Our target is a bacterial integron gene cassette protein, with this sequence: MRLKSFSILFLALALALGFYHPAYARKKLVRSHAAPSAPYGAWVKPKLRADRHALLLMLGGMQYADSVAYTLTYNAGPVAQGIQSSHNPEDGNTQKELVFGTCSGNDCVYHGNLNDMKLEVAITLKSGKTVIWRYVINP

The binder we start from is an 86-residue minibinder: SDELWELIERLAQANADEARELLAEFAEERGLDVEFEKDYGEDENEWSINVTLTRDGEEVYFFQLEWDEDEPDRPQGVAARYPEDN

Folding the sequences together gives this model.
Amino acid sequence: MRLKSFSILFLALALALGFYHPAYARKKLVRSHAAPSAPYGAWVKPKLRADRHALLLMLGGMQYADSVAYTLTYNAGPVAQGIQSSHNPEDGNTQKELVFGTCSGNDCVYHGNLNDMKLEVAITLKSGKTVIWRYVINP
Amino acid sequence: SDELWELIERLAQANADEARELLAEFAEERGLDVEFEKDYGEDENEWSINVTLTRDGEEVYFFQLEWDEDEPDRPQGVAARYPEDN
Repeated sequence: MRLKSFSILFLALALALGFYHPAYARKKLVRSHAAPSAPYGAWVKPKLRADRHALLLMLGGMQYADSVAYTLTYNAGPVAQGIQSSHNPEDGNTQKELVFGTCSGNDCVYHGNLNDMKLEVAITLKSGKTVIWRYVINP
Repeated sequence: SDELWELIERLAQANADEARELLAEFAEERGLDVEFEKDYGEDENEWSINVTLTRDGEEVYFFQLEWDEDEPDRPQGVAARYPEDN
């Protein structure tokens, strides 16, 4: 049974057990309406890698895009760091891995004392409109 | 612009109540309608506030602020999405 099915079960169970689980029910909110996940067709989703040493940048809806450019900046202690690159939408949807550090094959040296992390992604759509995503990320 | 980065940076240091106030004020100053929606992420320990600022029913700005339940005093990340007018 999927987690969303548990929400329906919990509602029925909560009515039966109303005295036992009010705090548990408060941790799980049902979405009141879906925010448009991709009102422009193309979409961007950054997520810290589980070890927090890289940013995973998911790019979707590339069939609607003509160009994608992204810039990640942060400080490693007092030292400014940056990654600036692009993605060719004709290569399709993708996940970019932006390592906070340098790697030689599987051997990586990661930056520490990360602060002031900002990401900007600019997508020019086939419609001619450019949409900007800006993120502050607390690593 | 610099004004938007300043807002996003301020939101990145805000709790949920402060973020709602900042965004409501930002919307009012620009004559925009504001809608707030709380949502859960992929992990139940993560949640977000989605904020849509509209003019005549059309999106002008979208903000997403993400929190970890263990660190509610400031978001883990703040996003803004908007069409470039230049």

Let's get our bearings at the site. The binder's fourth strand lies alongside a target strand running from about Thr130 to Asn138, and backbone hydrogen bonds join the two. From the binder's first helix, Trp5, Ile8 and Ala12 gather around the target's Val136, while binder Arg81 rests against the target's Pro39, Tyr40 and Trp133. Nothing here is measured in a lab: every structure and every effect is a computed prediction.

## Variant 1: Phe62 and Arg81

We begin with leucine in place of Phe62 and glycine in place of Arg81. Phe62, on the binder's third strand, has no steady partner, while Arg81, on the fourth, lies against the target's Pro39, Tyr40 and Trp133.

The modelled interaction gets much weaker. Leu62 reaches target Tyr40 and Trp133, but Gly81 only grazes the surface, the binder shifts, and its Glu59 loses a hydrogen bond to Tyr40. A long arginine side chain covers aromatic rings well, so its removal is the likelier cause, though the swaps are not tested separately.

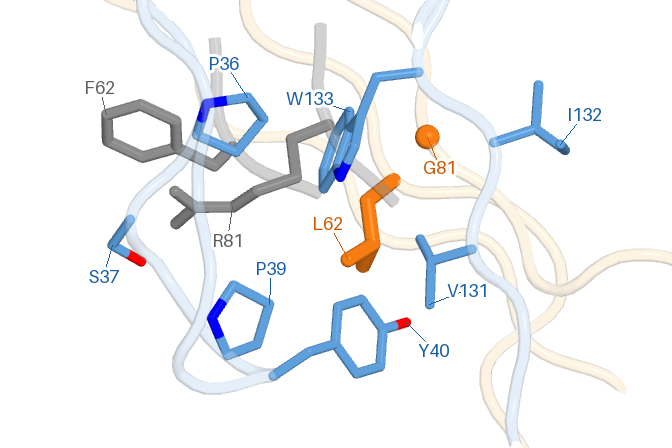
Glycine in place of Arg81 and leucine in place of Phe62, with old side chains gray, new ones orange, and target residues, including Pro39, Tyr40 and Trp133, blue. Here and below, any dashes link polar atoms that lie close in one sampled model; the text goes by what most predictions agree on, which may be fewer bonds.

## Variant 2: Pro83

Back on the starting design, we have asparagine in place of Pro83, which ends the fourth strand and touches the target's Lys129.

This weakens the modelled interaction. Asn83 still meets Lys129, but the binder moves: its Glu66 gains a salt bridge to target Lys45, and its Arg74 lets go of target Asn138. Proline's rigidity may help position the strand in this design.

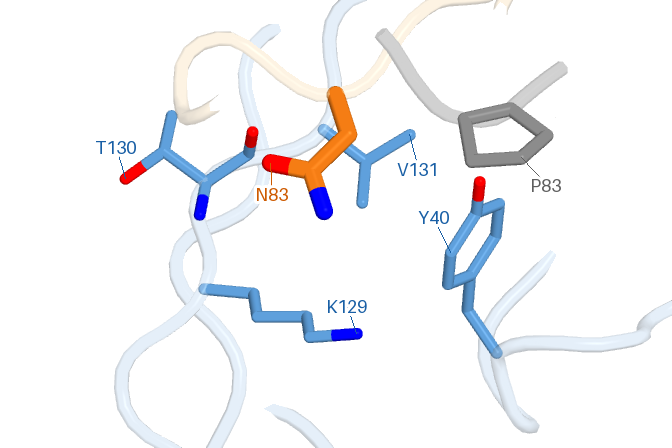
Asparagine in place of Pro83, near target Tyr40, Lys129, Thr130 and Val131.

## Variant 3: Glu42

Next comes aspartate in place of Glu42, a binder loop residue with no lasting target contact.

The modelled interaction stays about the same. The pose moves, but Asp42 finds no partner either, and shortening an unengaged side chain while keeping its charge probably matters little.

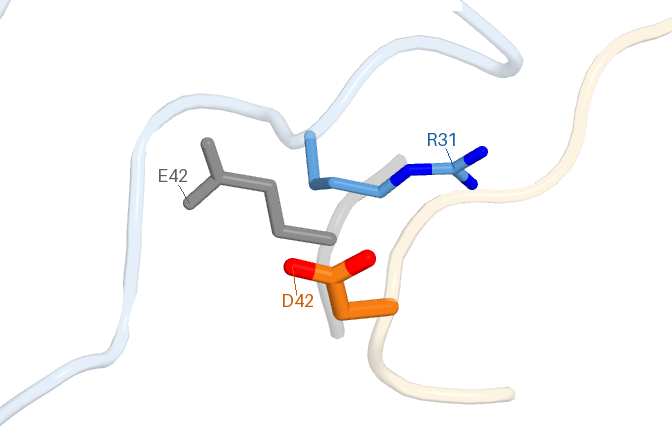
Aspartate in place of Glu42, with target Arg31 and the old binder overlaid on the new pose.

## Variant 4: Ala79

Now consider glycine in place of Ala79, midway along the fourth strand, where the alanine presses against target Tyr135.

The modelled interaction gets stronger, and this becomes the best design so far. Gly79 only brushes target Arg134 and Tyr135, but the binder resettles. Its Phe62 meets target Trp133, and its Glu46 and Glu71 form salt bridges to target Lys47 and Arg52, while its Glu9 leaves target Lys118. Removing the methyl group may give the surfaces room to fit together.

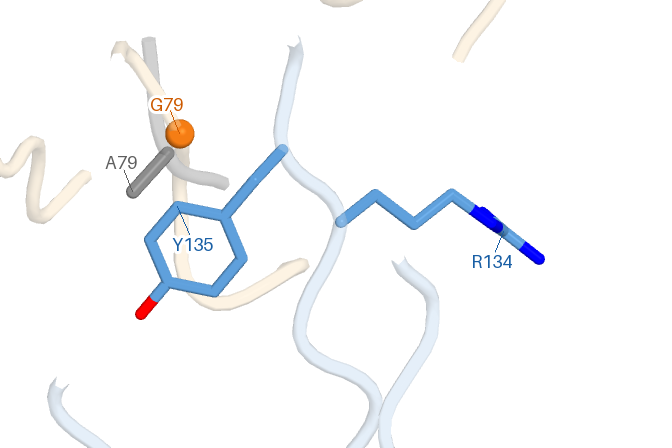
Glycine in place of Ala79, beside target Arg134 and Tyr135.

## Variant 5: Glu46 and Glu84

Carrying Gly79 forward, we have aspartate in place of Glu46 and leucine in place of Glu84. Each glutamate lies against a target lysine in a salt bridge: Glu46, on the second strand, with Lys47, and Glu84, in the tail, with Lys129.

The result is a much weaker modelled interaction. Asp46 keeps its bridge but not its packing. Leu84 trades Lys129 for a backbone hydrogen bond to target Thr130 and contact with Thr130 and Ile132, and binder Phe62 comes off target Trp133. Either the shorter reach at 46 or the lost charge at 84 could contribute.

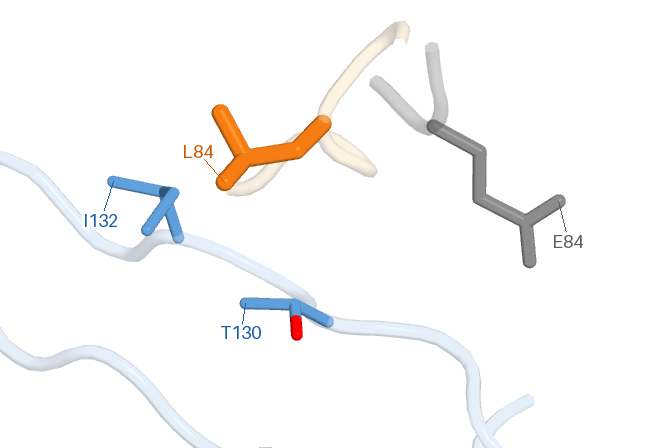
Leucine in place of Glu84, by target Thr130 and Ile132, with the old binder overlaid on the new pose.

## Variant 6: Glu46 and Val78

This variant has tryptophan in place of Glu46, the partner of target Lys47, and threonine in place of Val78, whose backbone pairs with target Val136.

We see little change in the modelled interaction. Trp46 lies against target Lys45 and Lys47, and binder Asp43 takes over the salt bridge, which may compensate. Thr78 keeps the backbone pairing, as we might expect from another branched residue that suits a strand.

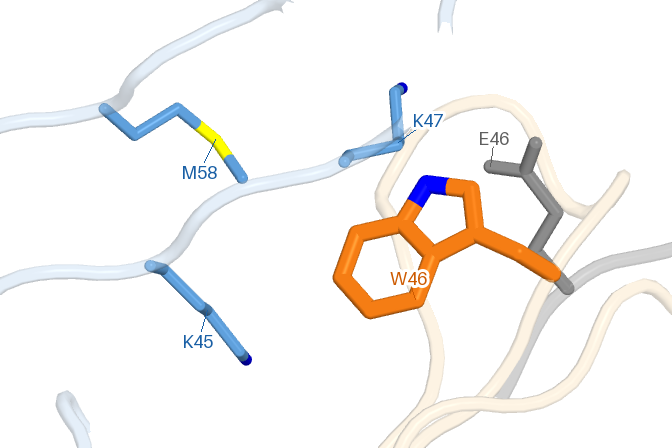
Tryptophan in place of Glu46, near target Lys45, Lys47 and Met58, with the old binder overlaid on the new pose.

## Variant 7: Ala12 and Gly79

Here we have glutamate in place of Ala12 and alanine in place of Gly79. From the first helix, Ala12 touches target Val136 and hydrogen-bonds through its backbone to Asn138. Gly79 skims target Arg134 and Tyr135.

The modelled interaction weakens sharply. Glu12 stays on Val136 but loses the hydrogen bond, and Ala79 returns to Tyr135. The binder's Glu46, Phe62 and Asp68 part from the target's Lys47, Trp133 and Arg52, respectively. Undoing the glycine swap probably costs something, and a charge beside a nonpolar valine may add to it.

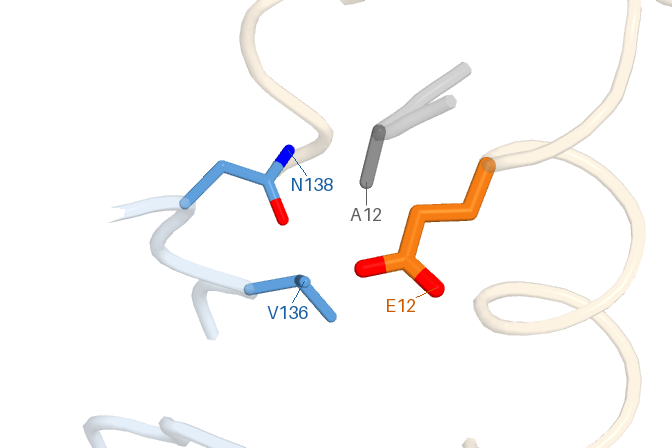
Glutamate in place of Ala12, beside target Val136 and Asn138.

## Variant 8: Ala12 and Gly79 again

What about serine in place of Ala12, next to target Val136 and Asn138, again with alanine in place of Gly79 near Tyr135?

Once more, the modelled interaction gets much weaker. Ser12 preserves the old alanine's contacts, yet Ala79 sits on Tyr135 and binder Glu46, Phe62 and Asp68 lose their partners as before. That points toward the shared swap at 79, although a polar residue at 12 may also hurt.

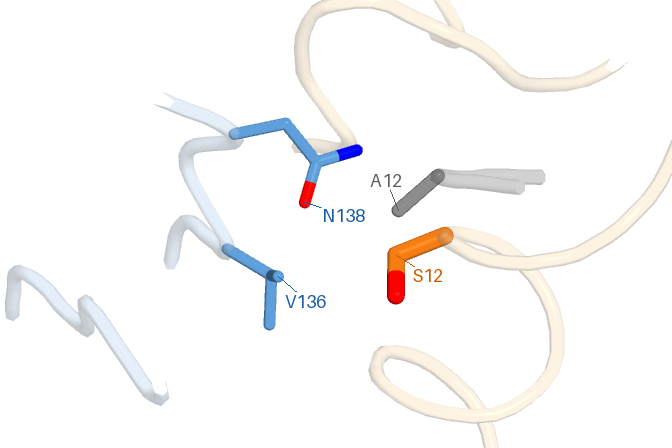
Serine in place of Ala12, beside target Val136 and Asn138.

## Variant 9: Lys38

On the binder's first strand, we have glutamine in place of Lys38, which only just reaches target Arg31.

The modelled interaction holds steady. Gln38 makes no lasting contact, which suggests this position is too peripheral for its charge to matter much.

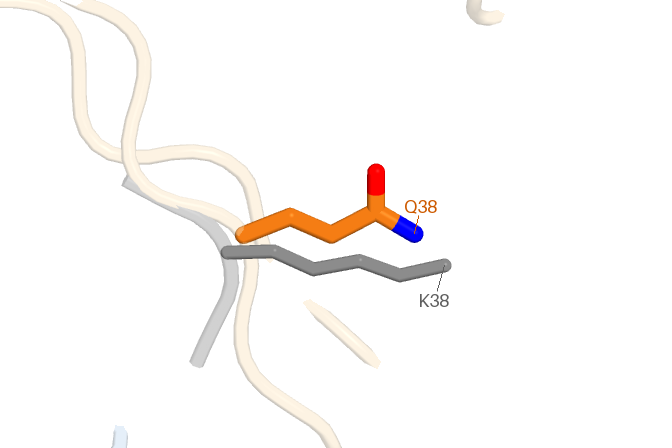
Glutamine in place of Lys38, with the old binder overlaid on the new pose and no target residue close enough to draw.

## Variant 10: Gly79 and Glu84

Now take phenylalanine in place of Gly79 and aspartate in place of Glu84. The glycine lightly touches target Arg134 and Tyr135, and the glutamate pairs with target Lys129.

Together they leave the modelled interaction far weaker. Phe79 contacts target Trp133 and Tyr135, and Asp84 moves to target Thr130 and Ile132. Binder Glu46, Phe62 and Asp68 again lose their partners. A bulky ring may prevent the fit that glycine allows, though we cannot separate its effect from the aspartate's.

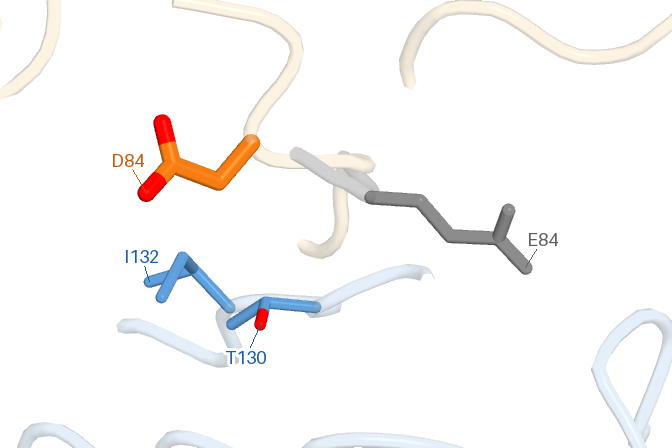
Aspartate in place of Glu84, by target Thr130 and Ile132, with the old binder overlaid on the new pose.

## Variant 11: Glu37 and Asp39

Returning to the first strand, we have isoleucine in place of Glu37 and methionine in place of Asp39. These acids touch target Arg31 and His33, respectively.

The modelled interaction is essentially unchanged. Ile37 has no steady contact, Met39 takes over at Arg31, and binder Gln64 picks up target Tyr135 and the backbone of Val44. The gains and losses may simply balance.

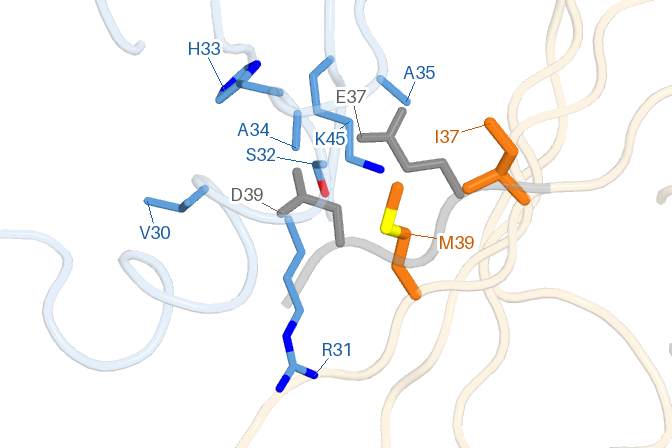
Isoleucine in place of Glu37 and methionine in place of Asp39, near target Val30 through Ala35 and Lys45.

## Variant 12: Asp39

This time there is a single swap, leucine in place of Asp39, the neighbor of target His33.

Again the modelled interaction hardly moves. Leu39 settles against target Arg31, as methionine does, so the position seems to accept either an acid or a nonpolar side chain.

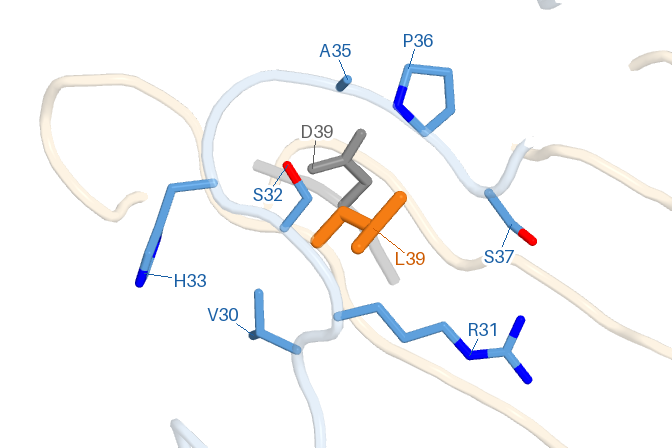
Leucine in place of Asp39, with target residues including Arg31, Ser32 and His33.

## Variant 13: Ile8 and Asn50

Next we have methionine in place of Ile8 and tryptophan in place of Asn50. Ile8, in the first helix, rests on target Val136, while Asn50, on the second strand, grazes target Pro36.

The modelled interaction comes out about level. Met8 spreads across target Arg134, Tyr135 and Val136, and Trp50 reaches target Arg31. Binder Glu9 regains target Lys118, while binder Glu46, Phe62 and Asp68 lose their partners. This looks like an even trade, and it shows that those losses need not spoil a design.

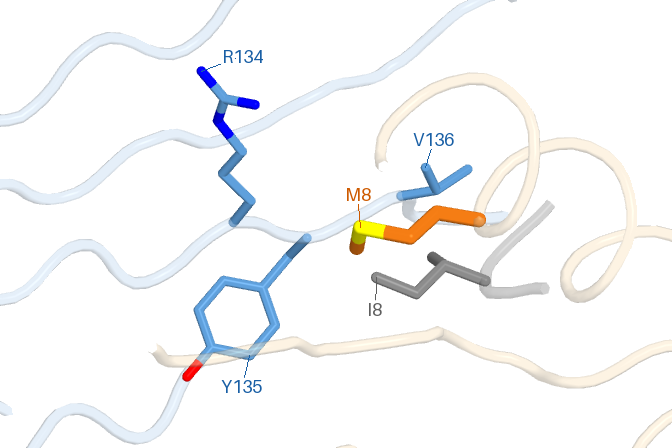
Methionine in place of Ile8, against target Arg134, Tyr135 and Val136.

## Variant 14: Gln13 and Asn50

Here the swaps are threonine in place of Gln13, in the first helix, and isoleucine in place of Asn50. The old residues make only glancing contact with target Asn138 and Pro36, respectively.

There is no clear change in the modelled interaction. Neither new side chain engages the target, although in the shifted pose binder Ser48 hydrogen-bonds to target Lys45, and binder Gln64 reaches target Val44 and Trp133. Both swapped positions appear marginal.

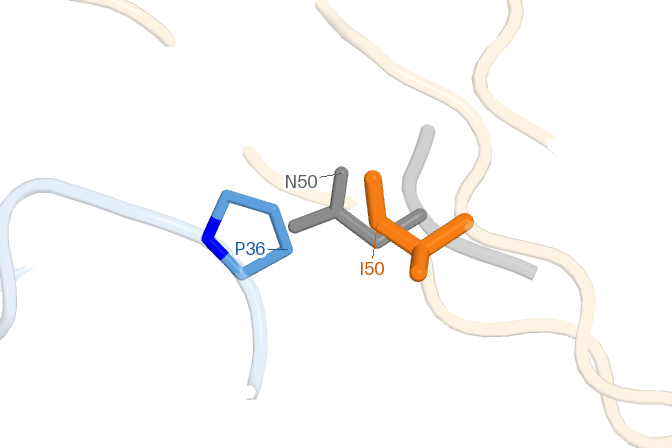
Isoleucine in place of Asn50, near target Pro36.

## Variant 15: Lys38 and Arg74

Consider tyrosine in place of Lys38, at the fringe of target Arg31, with lysine in place of Arg74, a loop residue leaning on target Asn138.

The modelled interaction remains much as it is. Tyr38 finds no steady partner, and Lys74 keeps the contact with Asn138, so one long, positive side chain apparently stands in for another.

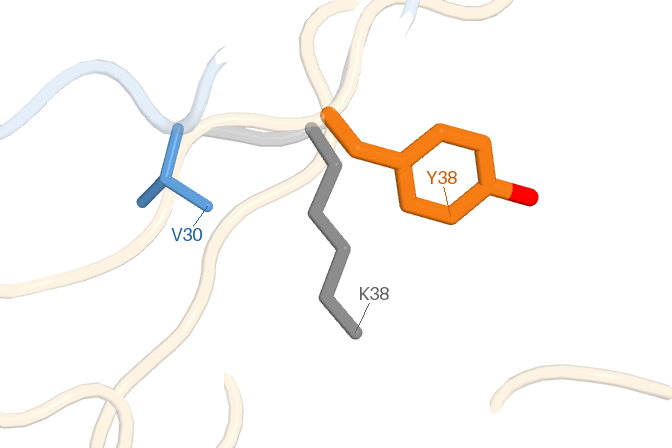
Tyrosine in place of Lys38, near target Val30.

## Variant 16: Ile8 and Glu84

The best design so far still carries only the Gly79 swap. To it we add methionine in place of Ile8, which touches target Val136, and lysine in place of Glu84, which forms a salt bridge with target Lys129.

The modelled interaction gets stronger, and both swaps are kept. Met8 covers target Arg134, Tyr135 and Val136, while Lys84 lies against target Thr130 and pairs with its backbone. Binder Glu9 regains target Lys118 as binder Glu46, Phe62 and Asp68 lose their partners.

Be careful with the credit here. Met8 brings no net gain alongside Trp50, and leucine and aspartate at 84 make the same backbone bond in variants that fare badly. Broader helix packing and a lysine in the tail may work together, but the contacts do not settle it.

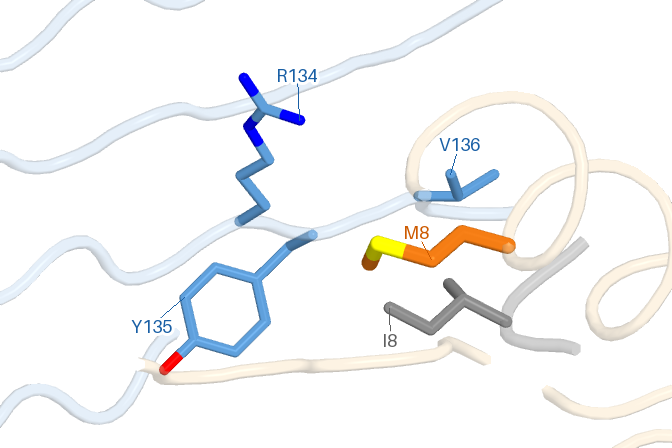
Methionine in place of Ile8, beside target Arg134, Tyr135 and Val136.

## Variant 17: Pro83 again

With Met8, Gly79 and Lys84 on board, we revisit asparagine in place of Pro83. The proline now rests on target Tyr40.

The modelled interaction is about the same, so proline stays. Asn83 only skims target Tyr40 and Lys129 through Val131. Since this swap sets the starting design back, its effect seems to depend on context, and perhaps the strand now relies less on proline's rigidity.

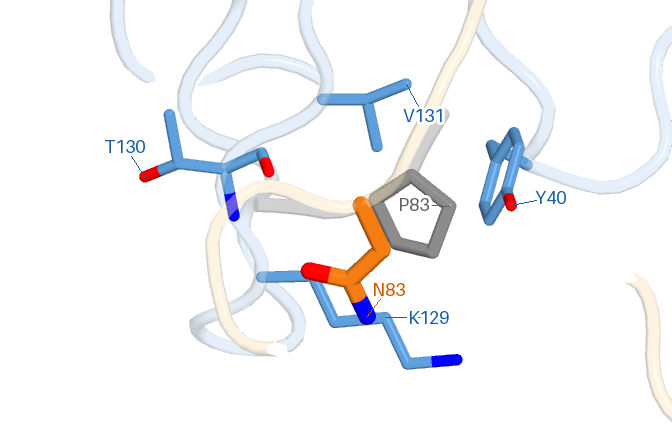
Asparagine in place of Pro83, near target Tyr40, Lys129, Thr130 and Val131.

## What this target asks of a binder

The overall best design is variant 16, with methionine in place of Ile8, glycine in place of Ala79 and lysine in place of Glu84. Its interface is confidently predicted, and its modelled interaction is much stronger than the starting design's.

Here is its sequence: SDELWELMERLAQANADEARELLAEFAEERGLDVEFEKDYGEDENEWSINVTLTRDGEEVYFFQLEWDEDEPDRPQGVGARYPKDN

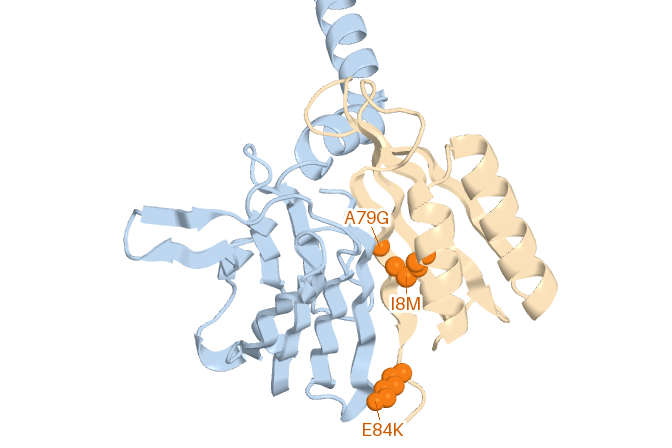
The whole final complex, with the target pale blue, the binder pale orange, and side chains that differ from the start as orange spheres.

So what should we take away? The predictions favor a binder that pairs a strand with the target's own. Binder positions 76, 78, 80, 82 and 84 make backbone hydrogen bonds to target Asn138, Val136, Arg134, Ile132 and Thr130. Along that stretch, the favored design has glycine at 79, a long arginine at 81 over target Pro39, Tyr40 and Trp133, and an aromatic tyrosine at 82 against target Ile132 and Arg134.

Beside the strand, the predictions favor a nonpolar helix face around target Val136, made of Trp5, Met8 and a small Ala12, with Met8 favored in combination with Lys84. Binder positions 13, 37, 38, 39, 42 and 50 tolerate the swaps tried without offering a gain, and salt bridges come and go without tracking the outcome.

As for what to avoid, the clearest predicted warning is against adding a side chain at 79. Paired swaps also caution, less directly, against stripping Arg81, making position 12 polar, or combining Asp46 with Leu84. At 83, keep the proline, since asparagine is at best neutral in these predictions.